# Antibody mutations against a HEPN domain-containing protein from Enterobacterales

Target sequence: MSIKGKDFVSAAKSCLDSGTESGLRSAISRAYYAFYHETCGILTHCPPTTHDGVVEYLTKDARRKNEPFEFIALVQLGAVLKQQKMQRKRADYKLDETISASEAITSIAVVERMLAKIEEMKAKAA

Starting antibody Fv, numbered sequentially along each chain: VH: QVQLVQSGAEVKKPGASVKVSCKASGYTFTSDIIEWVRQAPRQGLEWMGEIFTDTGRTRLNQKFKDRVTMTRDTSTSTVYMELSSLRSEDTAVYYCARYFSRRRADYWGQGTLVTVSS VL: DIVMTQTPLSLSVTPGQPASISCRSSQSLSIFGVDGSLYWYLHKPGQPPQLLIYEVSKRQSGVPDRFSGSGSGTDFTLKISRVEAEDVGVYYCMQTLGNSYTFGGGTKVEIK

Backbone model:
Amino acid sequence: MSIKGKDFVSAAKSCLDSGTESGLRSAISRAYYAFYHETCGILTHCPPTTHDGVVEYLTKDARRKNEPFEFIALVQLGAVLKQQKMQRKRADYKLDETISASEAITSIAVVERMLAKIEEMKAKAA
Amino acid sequence: QVQLVQSGAEVKKPGASVKVSCKASGYTFTSDIIEWVRQAPRQGLEWMGEIFTDTGRTRLNQKFKDRVTMTRDTSTSTVYMELSSLRSEDTAVYYCARYFSRRRADYWGQGTLVTVSS
Amino acid sequence: DIVMTQTPLSLSVTPGQPASISCRSSQSLSIFGVDGSLYWYLHKPGQPPQLLIYEVSKRQSGVPDRFSGSGSGTDFTLKISRVEAEDVGVYYCMQTLGNSYTFGGGTKVEIK
């Protein structure tokens, strides 16, 4: 049995609970990857691509019409994925910037809502 | 058992500085974020800032940007908040508190009264 | 800074009766439909503040279930289903979305 993208939420919460700046940054990063992997896991017509490419696919690519999901739902996933990707880039690479506990808490909460949205989308499409 | 023990009450004149200490025990000090909150008489709570005890980096309320310094000493498990250029409106009880997360209990210091009077 | 406005400023309650405290923010605390940057504290005289509710609606460990939080966007509420004598004090909401955390002005709860 393999690890699933959503399993990274538990890791994110553990990192948050560490009470360290590096833990806050790791929490944001793990939450992003939970969302990224679960999002990629529902797409069947997205060509191999980068993280930015997945965002572009969800929001602009005509091929997304072949996915069994409403356009507005895909656009919403893309918008949130883009914002979370920017936060992850801050957490992973902007070492001079300070990250607050509130930012990490918010990133996890947003990702949890989006994972629930993905489950709702899958249930509708079944 | 987790404790945050603050230094004692202080009386200061306008223009002076005060340095309040907050000694932590009962947990790993370098895995923490310590918040500073104050309350002036008959007023509400006011967040002053926080310090990451692992790195010593801080986030400060912009209101205090030029007057507050937060530091820590890992060898004594102690954080410090220093407020300079004191004014009478800085008369308050100053609290340190551990950053809350759902796996940590809510822990606060006992408070330190700082009185600024001419 | 995000301004937090609490109403009422004070509340006098008969023991056993409900109480409700409102907190409004000067800007939305929602991020993509998620509200989590709102906390409730109780400050009793002679004691440090204590956390009651975190992330809008989650009760801190050891807080009785008569306390509940709700709300979204700019409007948040703390409810006490049956006020007890030990609940006397000043209640504060606090937001953590902004660069600086800010508290509401407080609501004093007293027993009639």
């Amino acid at each position: 049995m393999s690890i699933k993208g959503k399993d990274f939420v538990s890791a994110a919460k553990s990192c948050l609970d560490s009470g360290t700046e590096s833990g806050l940054r790791s929490a944001i990063s793990r939450a992003y990857y939970a969302f990224y992997h679960e999002t990629c896991g529902i797409l069947t017509h997205c060509p191999p691509t980068t993280h930015d490419g997945v965002v572009e696919y969800l929001t602009k690519d005509a091929r997304r019409k072949n996915e069994p999901f409403e356009f507005i739902a895909l656009v919403q996933l893309g918008a949130v994925l883009k914002q979370q990707k920017m936060q992850r880039k801050r957490a992973d690479y902007k070492l001079d910037e300070t990250i607050s506990a509130s930012e990490a808490i918010t990133s996890i909460a947003v990702v949890e809502r989006m994972l629930a949205k993905i489950e709702e989308m899958k249930a509708k499409a079944a | 058992q987790v404790q945050l023990v603050q230094s004692g009450a202080e009386v200061k004149k306008p223009g002076a500085s005060v340095k309040v200490s907050c000694k932590a025990s009962g947990y790993t000090f370098t895995s923490d974020i310590i918040e500073w909150v104050r309350q002036a008489p008959r007023q509400g709570l006011e967040w002053m800032g926080e310090i990451f005890t692992d790195t010593g980096r801080t986030r400060l309320n912009q209101k205090f940007k030029d007057r507050v310094t937060m530091t820590r000493d890992t060898s004594t498990s102690t954080v410090y908040m220093e407020l300079s250029s004191l004014r009478s409106e800085d008369t308050a009880v100053y609290y340190c508190a551990r950053y809350f997360s759902r796996r940590r209990a809510d822990y606060w210091g006992q408070g330190t009264l700082v009185t600024v009077s001419s | 800074d995000i301004v937090m406005t609490q109403t009422p400023l004070s509340l006098s309650v008969t023991p056993g009766q409900p109480a409700s405290i409102s907190c409004r923010s000067s800007q939305s605390l929602s991020i993509f439909g998620v509200d989590g940057s709102l906390y409730w504290y109780l400050h009793k005289p002679g004691q440090p503040p204590q956390l009651l509710i975190y992330e809008v609606s989650k009760r801190q460990s050891g807080v009785p279930d008569r306390f509940s939080g709700s709300g979204s966007g700019t409007d948040f509420t703390l409810k006490i289903s049956r006020v007890e004598a030990e609940d006397v004090g000043v209640y504060y909401c606090m937001q953590t979305l902004g660069n600086s955390y800010t508290f509401g002005g407080g609501t004093k709860v007293e027993i009639k």

Every structure and outcome described here came from computational prediction, and none was measured in an experiment.

## Step 1: heavy Phe100Tyr

Heavy Phe100, in CDR-H3, had no consistent target contact. Its mutation to tyrosine was predicted to be harmless but no improvement, and was not kept. The tyrosine lay against target Gly19 and light Phe32 gained a backbone hydrogen bond to target Arg113, but losses at target Asp17 and Ser18 may have offset these gains.

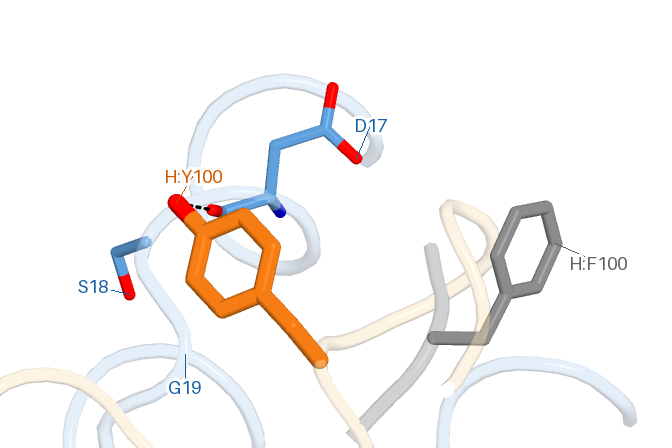
Heavy Phe100Tyr beside target Asp17, Ser18 and Gly19, with the old side chain gray, the new one orange and the target residues blue. Dashes in these pictures mark polar contacts in a single prediction; the discussion ignores those that don't recur across predictions.

## Step 2: heavy Phe52Ser + heavy Arg57Tyr

In CDR-H2, heavy Phe52 covered target Thr20, Glu21, Leu24 and Thr98, while heavy Arg57 formed a salt bridge with target Glu21 and hydrogen bonds along the Leu95–Thr98 loop. Substituting serine and tyrosine was predicted to be severely damaging. No reliable complex emerged, possibly because a nonpolar surface and a complementary charge disappeared together.

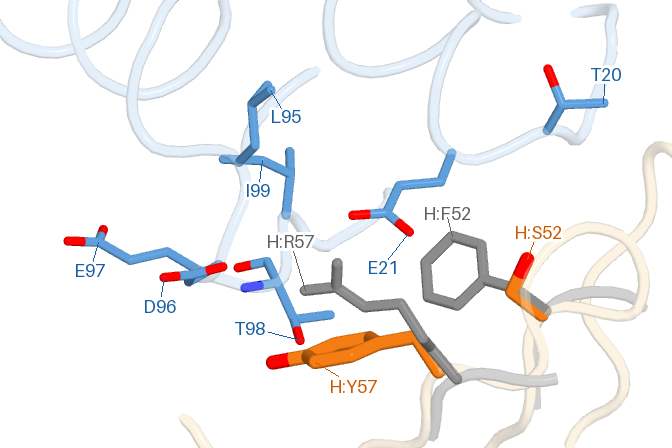
Heavy Phe52Ser + Arg57Tyr, overlaid on the parent pose, near target Thr20, Glu21 and Leu95–Ile99.

## Step 3: heavy Arg102Tyr + light Tyr101Asn

Heavy Arg102 in CDR-H3 sat near the like-charged target Lys13, and light Tyr101 in CDR-L3 grazed target Ser100 and Ser102. The double mutant was expected to be a much weaker binder. Its placement was uncertain, and the sparse original contacts did not explain so large a loss.

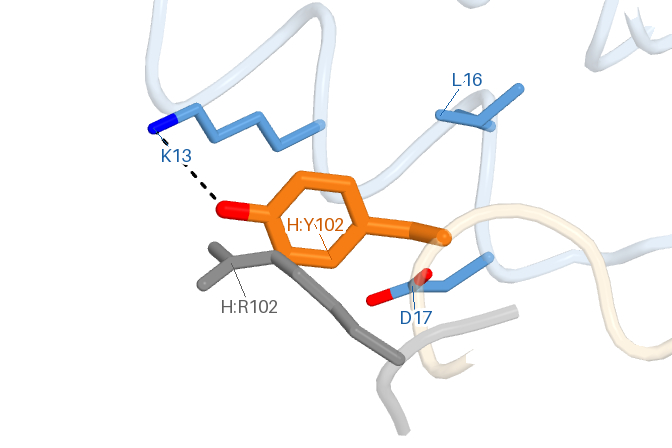
Heavy Arg102Tyr with target Lys13, Leu16 and Asp17.

## Step 4: heavy Ile33Val + light Phe32Val

Valine replaced both heavy Ile33 in CDR-H1, which brushed target Gly19, Leu24 and Ala101, and light Phe32 in CDR-L1, which rested on target Val80 and Gln83. This was predicted to weaken binding greatly. The antibody could not be placed with confidence; either smaller side chain might have left a gap.

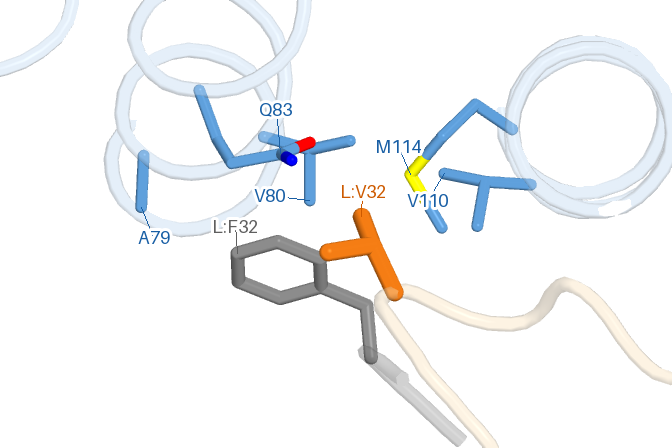
Light Phe32Val, overlaid on the parent pose, near target Val80, Gln83 and Val110.

## Step 5: light Ile31Val

Light Ile31, in CDR-L1, lay against Thr106 and Val110 on a target helix. Shortening it to valine was predicted to be helpful, and the mutation entered the parent sequence, the best design so far. Valine preserved both contacts, and neighboring light Phe32 gained a backbone hydrogen bond to target Arg113. Removing a methyl group perhaps let the loop settle better against the helix.

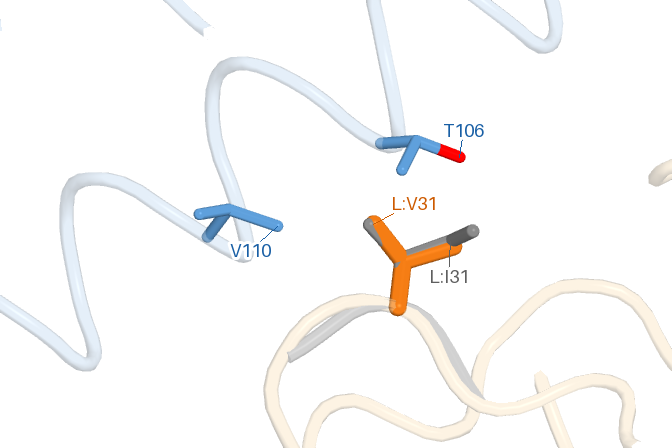
Light Ile31Val with target Thr106 and Val110.

## Step 6: heavy Asp54Glu + heavy Arg103Leu

Heavy Asp54 in CDR-H2 touched target Thr20, and heavy Arg103 in CDR-H3 made a salt bridge with target Asp17. Their replacement by glutamate and leucine was predicted to strengthen binding, and both mutations were carried forward.

The glutamate hydrogen-bonded to the backbone of target Glu21 and Ser22 and to the Ser22 side chain. These residues began a helix, where exposed amide groups generally suit a carboxylate. The leucine packed against target Ala101, Ser102 and Ile105, while heavy Ser101 took up a hydrogen bond to target Asp17. Heavy Thr55 also bonded to target Glu21, although heavy Arg57 released the backbone of target Asp96 and Glu97. The longer acid, the new nonpolar packing or both could have supplied the benefit.

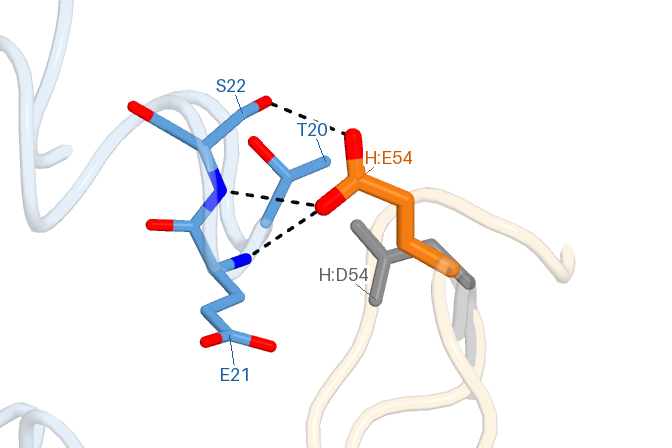
Heavy Asp54Glu with target Thr20, Glu21 and Ser22.

## Step 7: heavy Arg102Asp

In the updated parent sequence, heavy Arg102 leaned on target Leu16 and Ile105. Aspartate here was predicted to be very harmful. No dependable pose remained, suggesting that a short acid could not replace arginine's long, positively charged side chain near these nonpolar residues and the acidic target Asp17.

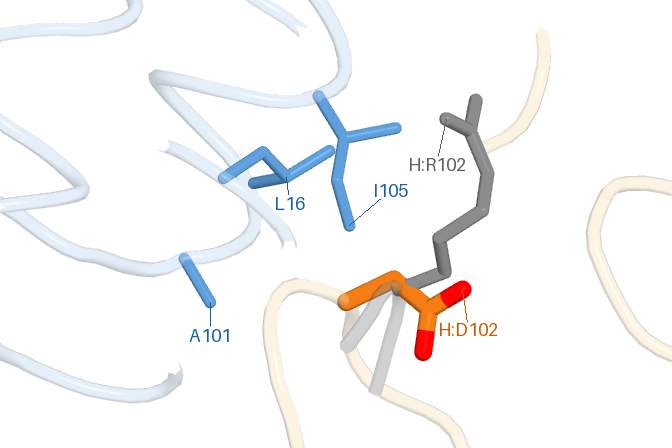
Heavy Arg102Asp, overlaid on the parent pose, near target Leu16, Ala101 and Ile105.

## Step 8: heavy Tyr99Trp + heavy Phe100Tyr

Neither of these CDR-H3 residues consistently touched the target at this stage. Enlarging both was predicted to weaken binding. The tryptophan found no stable partner and the tyrosine only skimmed target Asp17 and Gly19. Heavy Ser101 and Arg102 lost packing against target Asp17 and Ile105, respectively, so the added bulk may have displaced the loop.

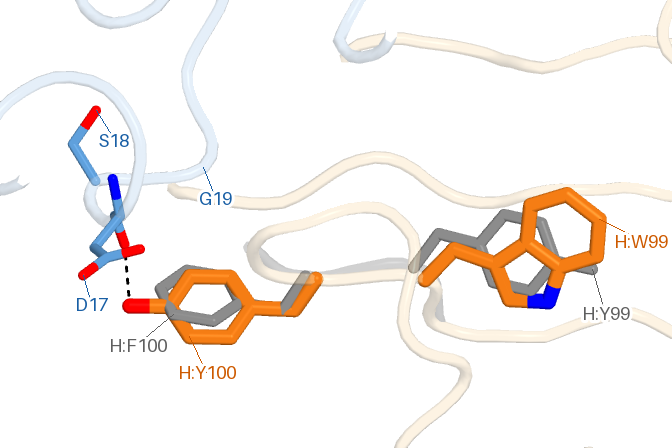
Heavy Tyr99Trp + Phe100Tyr with target Asp17, Ser18 and Gly19.

## Step 9: heavy Arg59Ser + light Tyr39Leu

Heavy Arg59 in CDR-H2 lay along target Thr98 and Ser100, whereas light Tyr39 in CDR-L1 just reached target Ile105. With serine and leucine in their places, the antibody was expected to be a far weaker binder. It lacked a convincing pose, perhaps through lost arginine packing or lost support from the tyrosine ring.

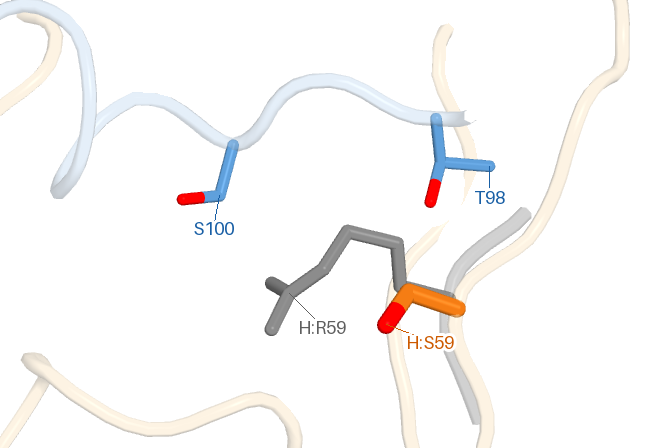
Heavy Arg59Ser, overlaid on the parent pose, near target Thr98 and Ser100.

## Step 10: heavy Ile33Val + light Gly33Asp

Heavy Ile33 made glancing contact with target Gly19, Leu24 and Ala101, and the backbone of light Gly33 in CDR-L1 hydrogen-bonded to target Arg113. Mutating the pair was predicted to be highly damaging. The valine grazed only target Gly19, and the aspartate held no contact. The light loop may have needed glycine's flexibility, though neither mutation was tested alone.

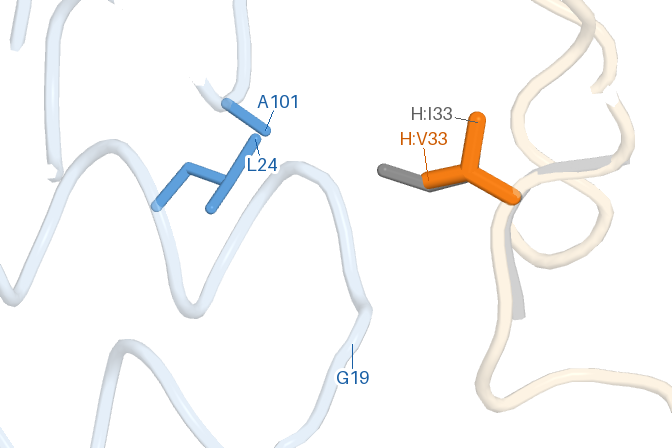
Heavy Ile33Val with target Gly19, Leu24 and Ala101.

## Step 11: heavy Ser31Asp + heavy Arg102Leu

Heavy Ser31 in CDR-H1 skirted target Ser18, Gly19 and Thr20, while heavy Arg102 met target Leu16 and Ile105. Introducing aspartate and leucine was predicted to weaken binding sharply. The aspartate packed against target Thr20, but the leucine found no steady partner. Heavy Ser101 also lost target Asp17 and heavy Leu103 lost target Ala101, which suggested a disturbed CDR-H3.

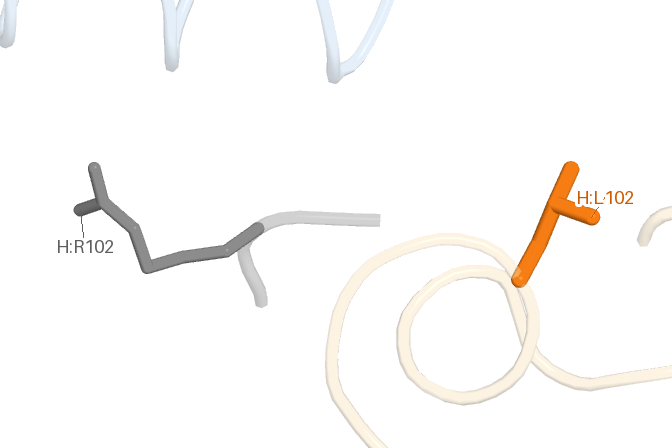
Heavy Arg102Leu, with the parent antibody overlaid on the new pose and no target residue close enough to draw.

## Step 12: heavy Glu54His + light Val31Ile

Histidine replaced heavy Glu54, which hydrogen-bonded to target Glu21 and Ser22, and isoleucine returned at light position 31 beside target Thr106 and Val110. The result was expected to be a much weaker binder. The isoleucine kept both contacts, but the histidine merely touched target Thr20, and heavy Thr55 lost its bond to target Glu21. The missing hydrogen bonds probably added to the cost of reversing step 5.

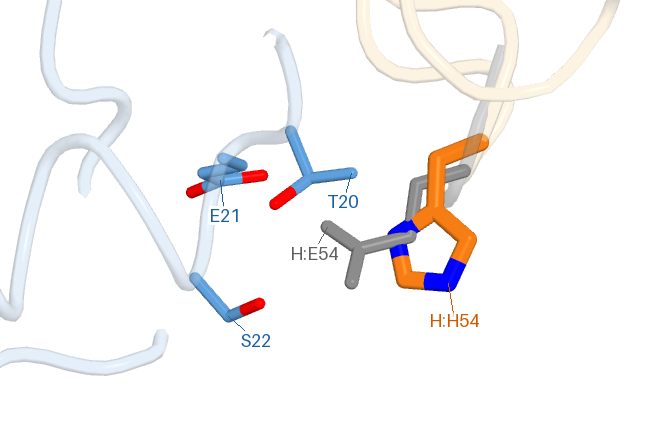
Heavy Glu54His with target Thr20, Glu21 and Ser22.

## Step 13: heavy Phe52Asn + light Val34Gln

Heavy Phe52 rested on target Glu21 and Leu24, and light Val34 in CDR-L1 fitted against target Ala109, Val110 and Arg113. Exchanging both for polar amides was predicted to be severely harmful. No trustworthy arrangement was found, consistent with a need for nonpolar packing at one or both sites.

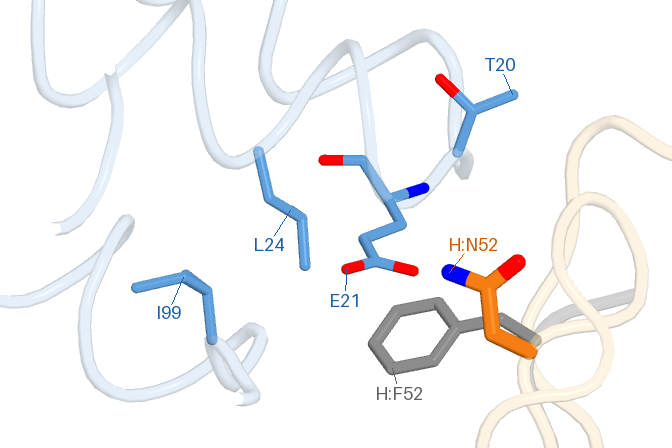
Heavy Phe52Asn, overlaid on the parent pose, near target Thr20, Glu21, Leu24 and Ile99.

## Step 14: heavy Glu54Tyr + light Gly33Glu

Heavy Glu54 capped the target helix at Glu21 and Ser22, and light Gly33 bonded through its backbone to target Arg113. Tyrosine and glutamate together were predicted to be very damaging. The new glutamate did form a salt bridge with target Arg113, but the tyrosine made no lasting contact, and heavy Asp32 lost its backbone bond to target Gly19. The added charge pair apparently could not compensate.

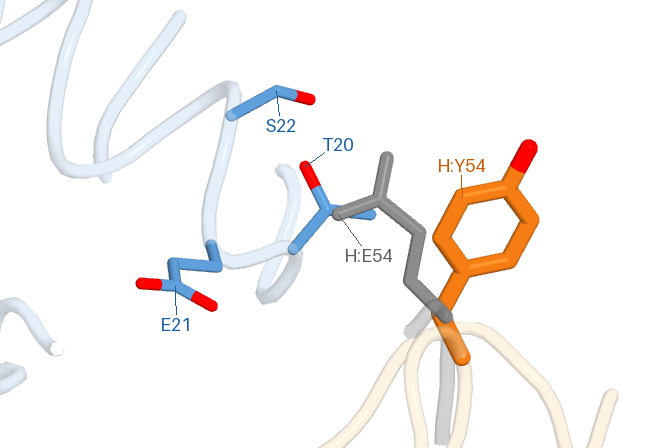
Heavy Glu54Tyr with target Thr20, Glu21 and Ser22.

## Step 15: heavy Arg57Tyr + light Gly33Gln

Heavy Arg57 paired with target Glu21, touched target Thr98 and bonded to the backbone of target Leu95; light Gly33 engaged target Arg113. Changing them to tyrosine and glutamine was predicted to weaken binding drastically. As in step 2, the complex was poorly defined. The lost salt bridge was a plausible shared cause, although Arg57Tyr was never isolated.

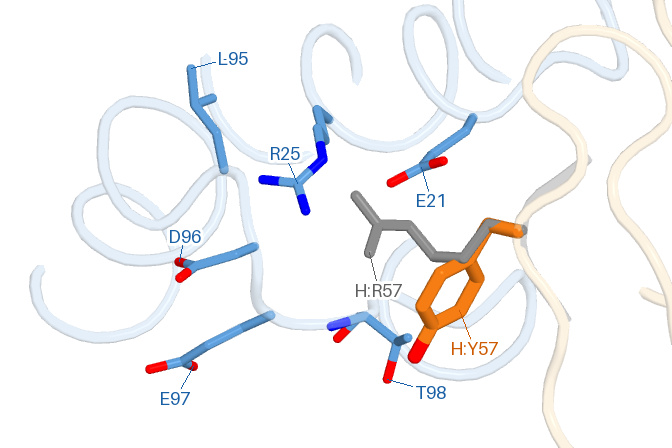
Heavy Arg57Tyr, overlaid on the parent pose, near target Glu21, Arg25 and Leu95–Thr98.

## Step 16: heavy Asp32Gly + light Gly36Thr

Heavy Asp32 in CDR-H1 shared a backbone hydrogen bond with target Gly19, and light Gly36 in CDR-L1 had no regular partner. Their mutation to glycine and threonine was predicted to be advantageous, and both joined the parent sequence.

The glycine retained the backbone bond, and heavy Ser31 gained one to the backbone of target Ser18. The threonine added packing against target Ile105. A more pliable heavy loop, better coverage of that isoleucine or both may have helped.

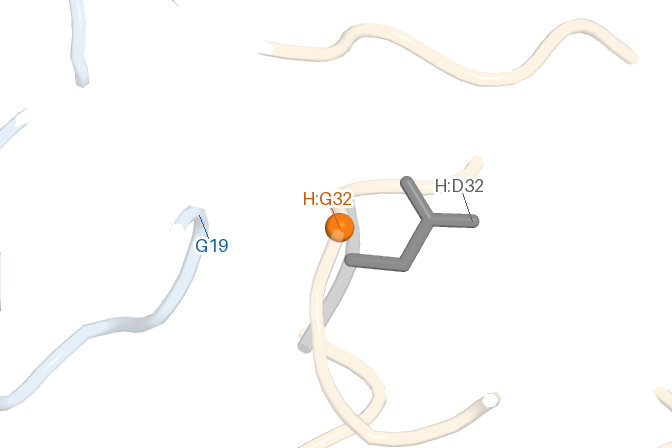
Heavy Asp32Gly with target Gly19.

## Step 17: heavy Gly32Gln + light Ser37Glu

Heavy Gly32 held the backbone bond to target Gly19, while light Ser37 in CDR-L1 brushed target Ser102 and Thr106. Glutamine and glutamate in their places were predicted to be harmful. The glutamate hydrogen-bonded to target Thr106, but the bonds to target Ser18 and Gly19 vanished. Light Thr36 also left target Ile105, and light Thr96 lost a bond to target Ser102. The longer side chains may have crowded their loops.

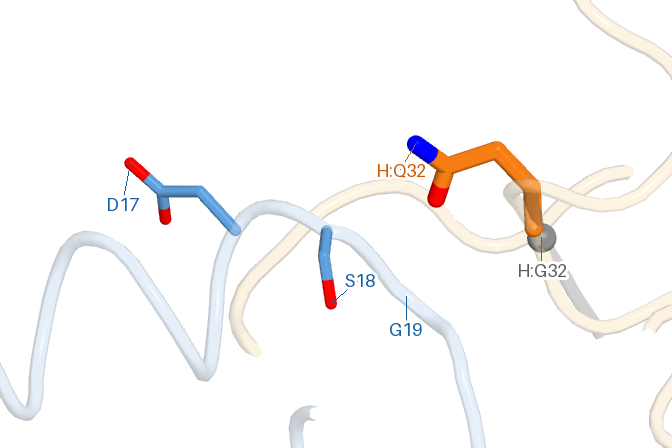
Heavy Gly32Gln with target Asp17, Ser18 and Gly19.

## The resulting antibody

The best design came from step 16 and was expected to be a far stronger binder than the starting antibody. It carried heavy Asp32Gly + Asp54Glu + Arg103Leu and light Ile31Val + Gly36Thr.

Final sequence: VH: QVQLVQSGAEVKKPGASVKVSCKASGYTFTSGIIEWVRQAPRQGLEWMGEIFTETGRTRLNQKFKDRVTMTRDTSTSTVYMELSSLRSEDTAVYYCARYFSRLRADYWGQGTLVTVSS VL: DIVMTQTPLSLSVTPGQPASISCRSSQSLSVFGVDTSLYWYLHKPGQPPQLLIYEVSKRQSGVPDRFSGSGSGTDFTLKISRVEAEDVGVYYCMQTLGNSYTFGGGTKVEIK

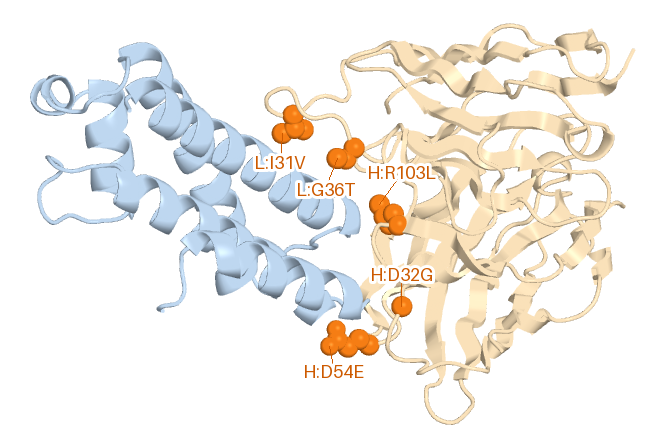
The final complex, with the target pale blue, the antibody pale orange and side chains that differ from the start as orange spheres.

## What the predictions favored

Around target Ser18–Leu24, the predictions favored glycine at heavy 32, an aromatic ring at heavy 52 and a glutamate at heavy 54 to cap the helix. Arginines at heavy 57 and 59 engaged target Glu21 and the loop around Thr98. In CDR-H3, heavy Ser101 offered a hydroxyl to target Asp17, and the long heavy Arg102 reached target Leu16.

Along the target's Ala101–Arg113 helix, they favored compact, largely nonpolar side chains: heavy Leu103 and light Val31, Val34 and Thr36. The ring of light Phe32 extended this surface to target Val80 and Gln83, and light Thr96 hydrogen-bonded to target Ser102.

The predictions argued against replacing heavy Arg57, heavy Arg102 or light Gly33, placing rings at heavy 54, and making heavy 52 or light 34 polar. Among these, only heavy Arg102Asp was tested alone, so the other cautions rested on paired mutations.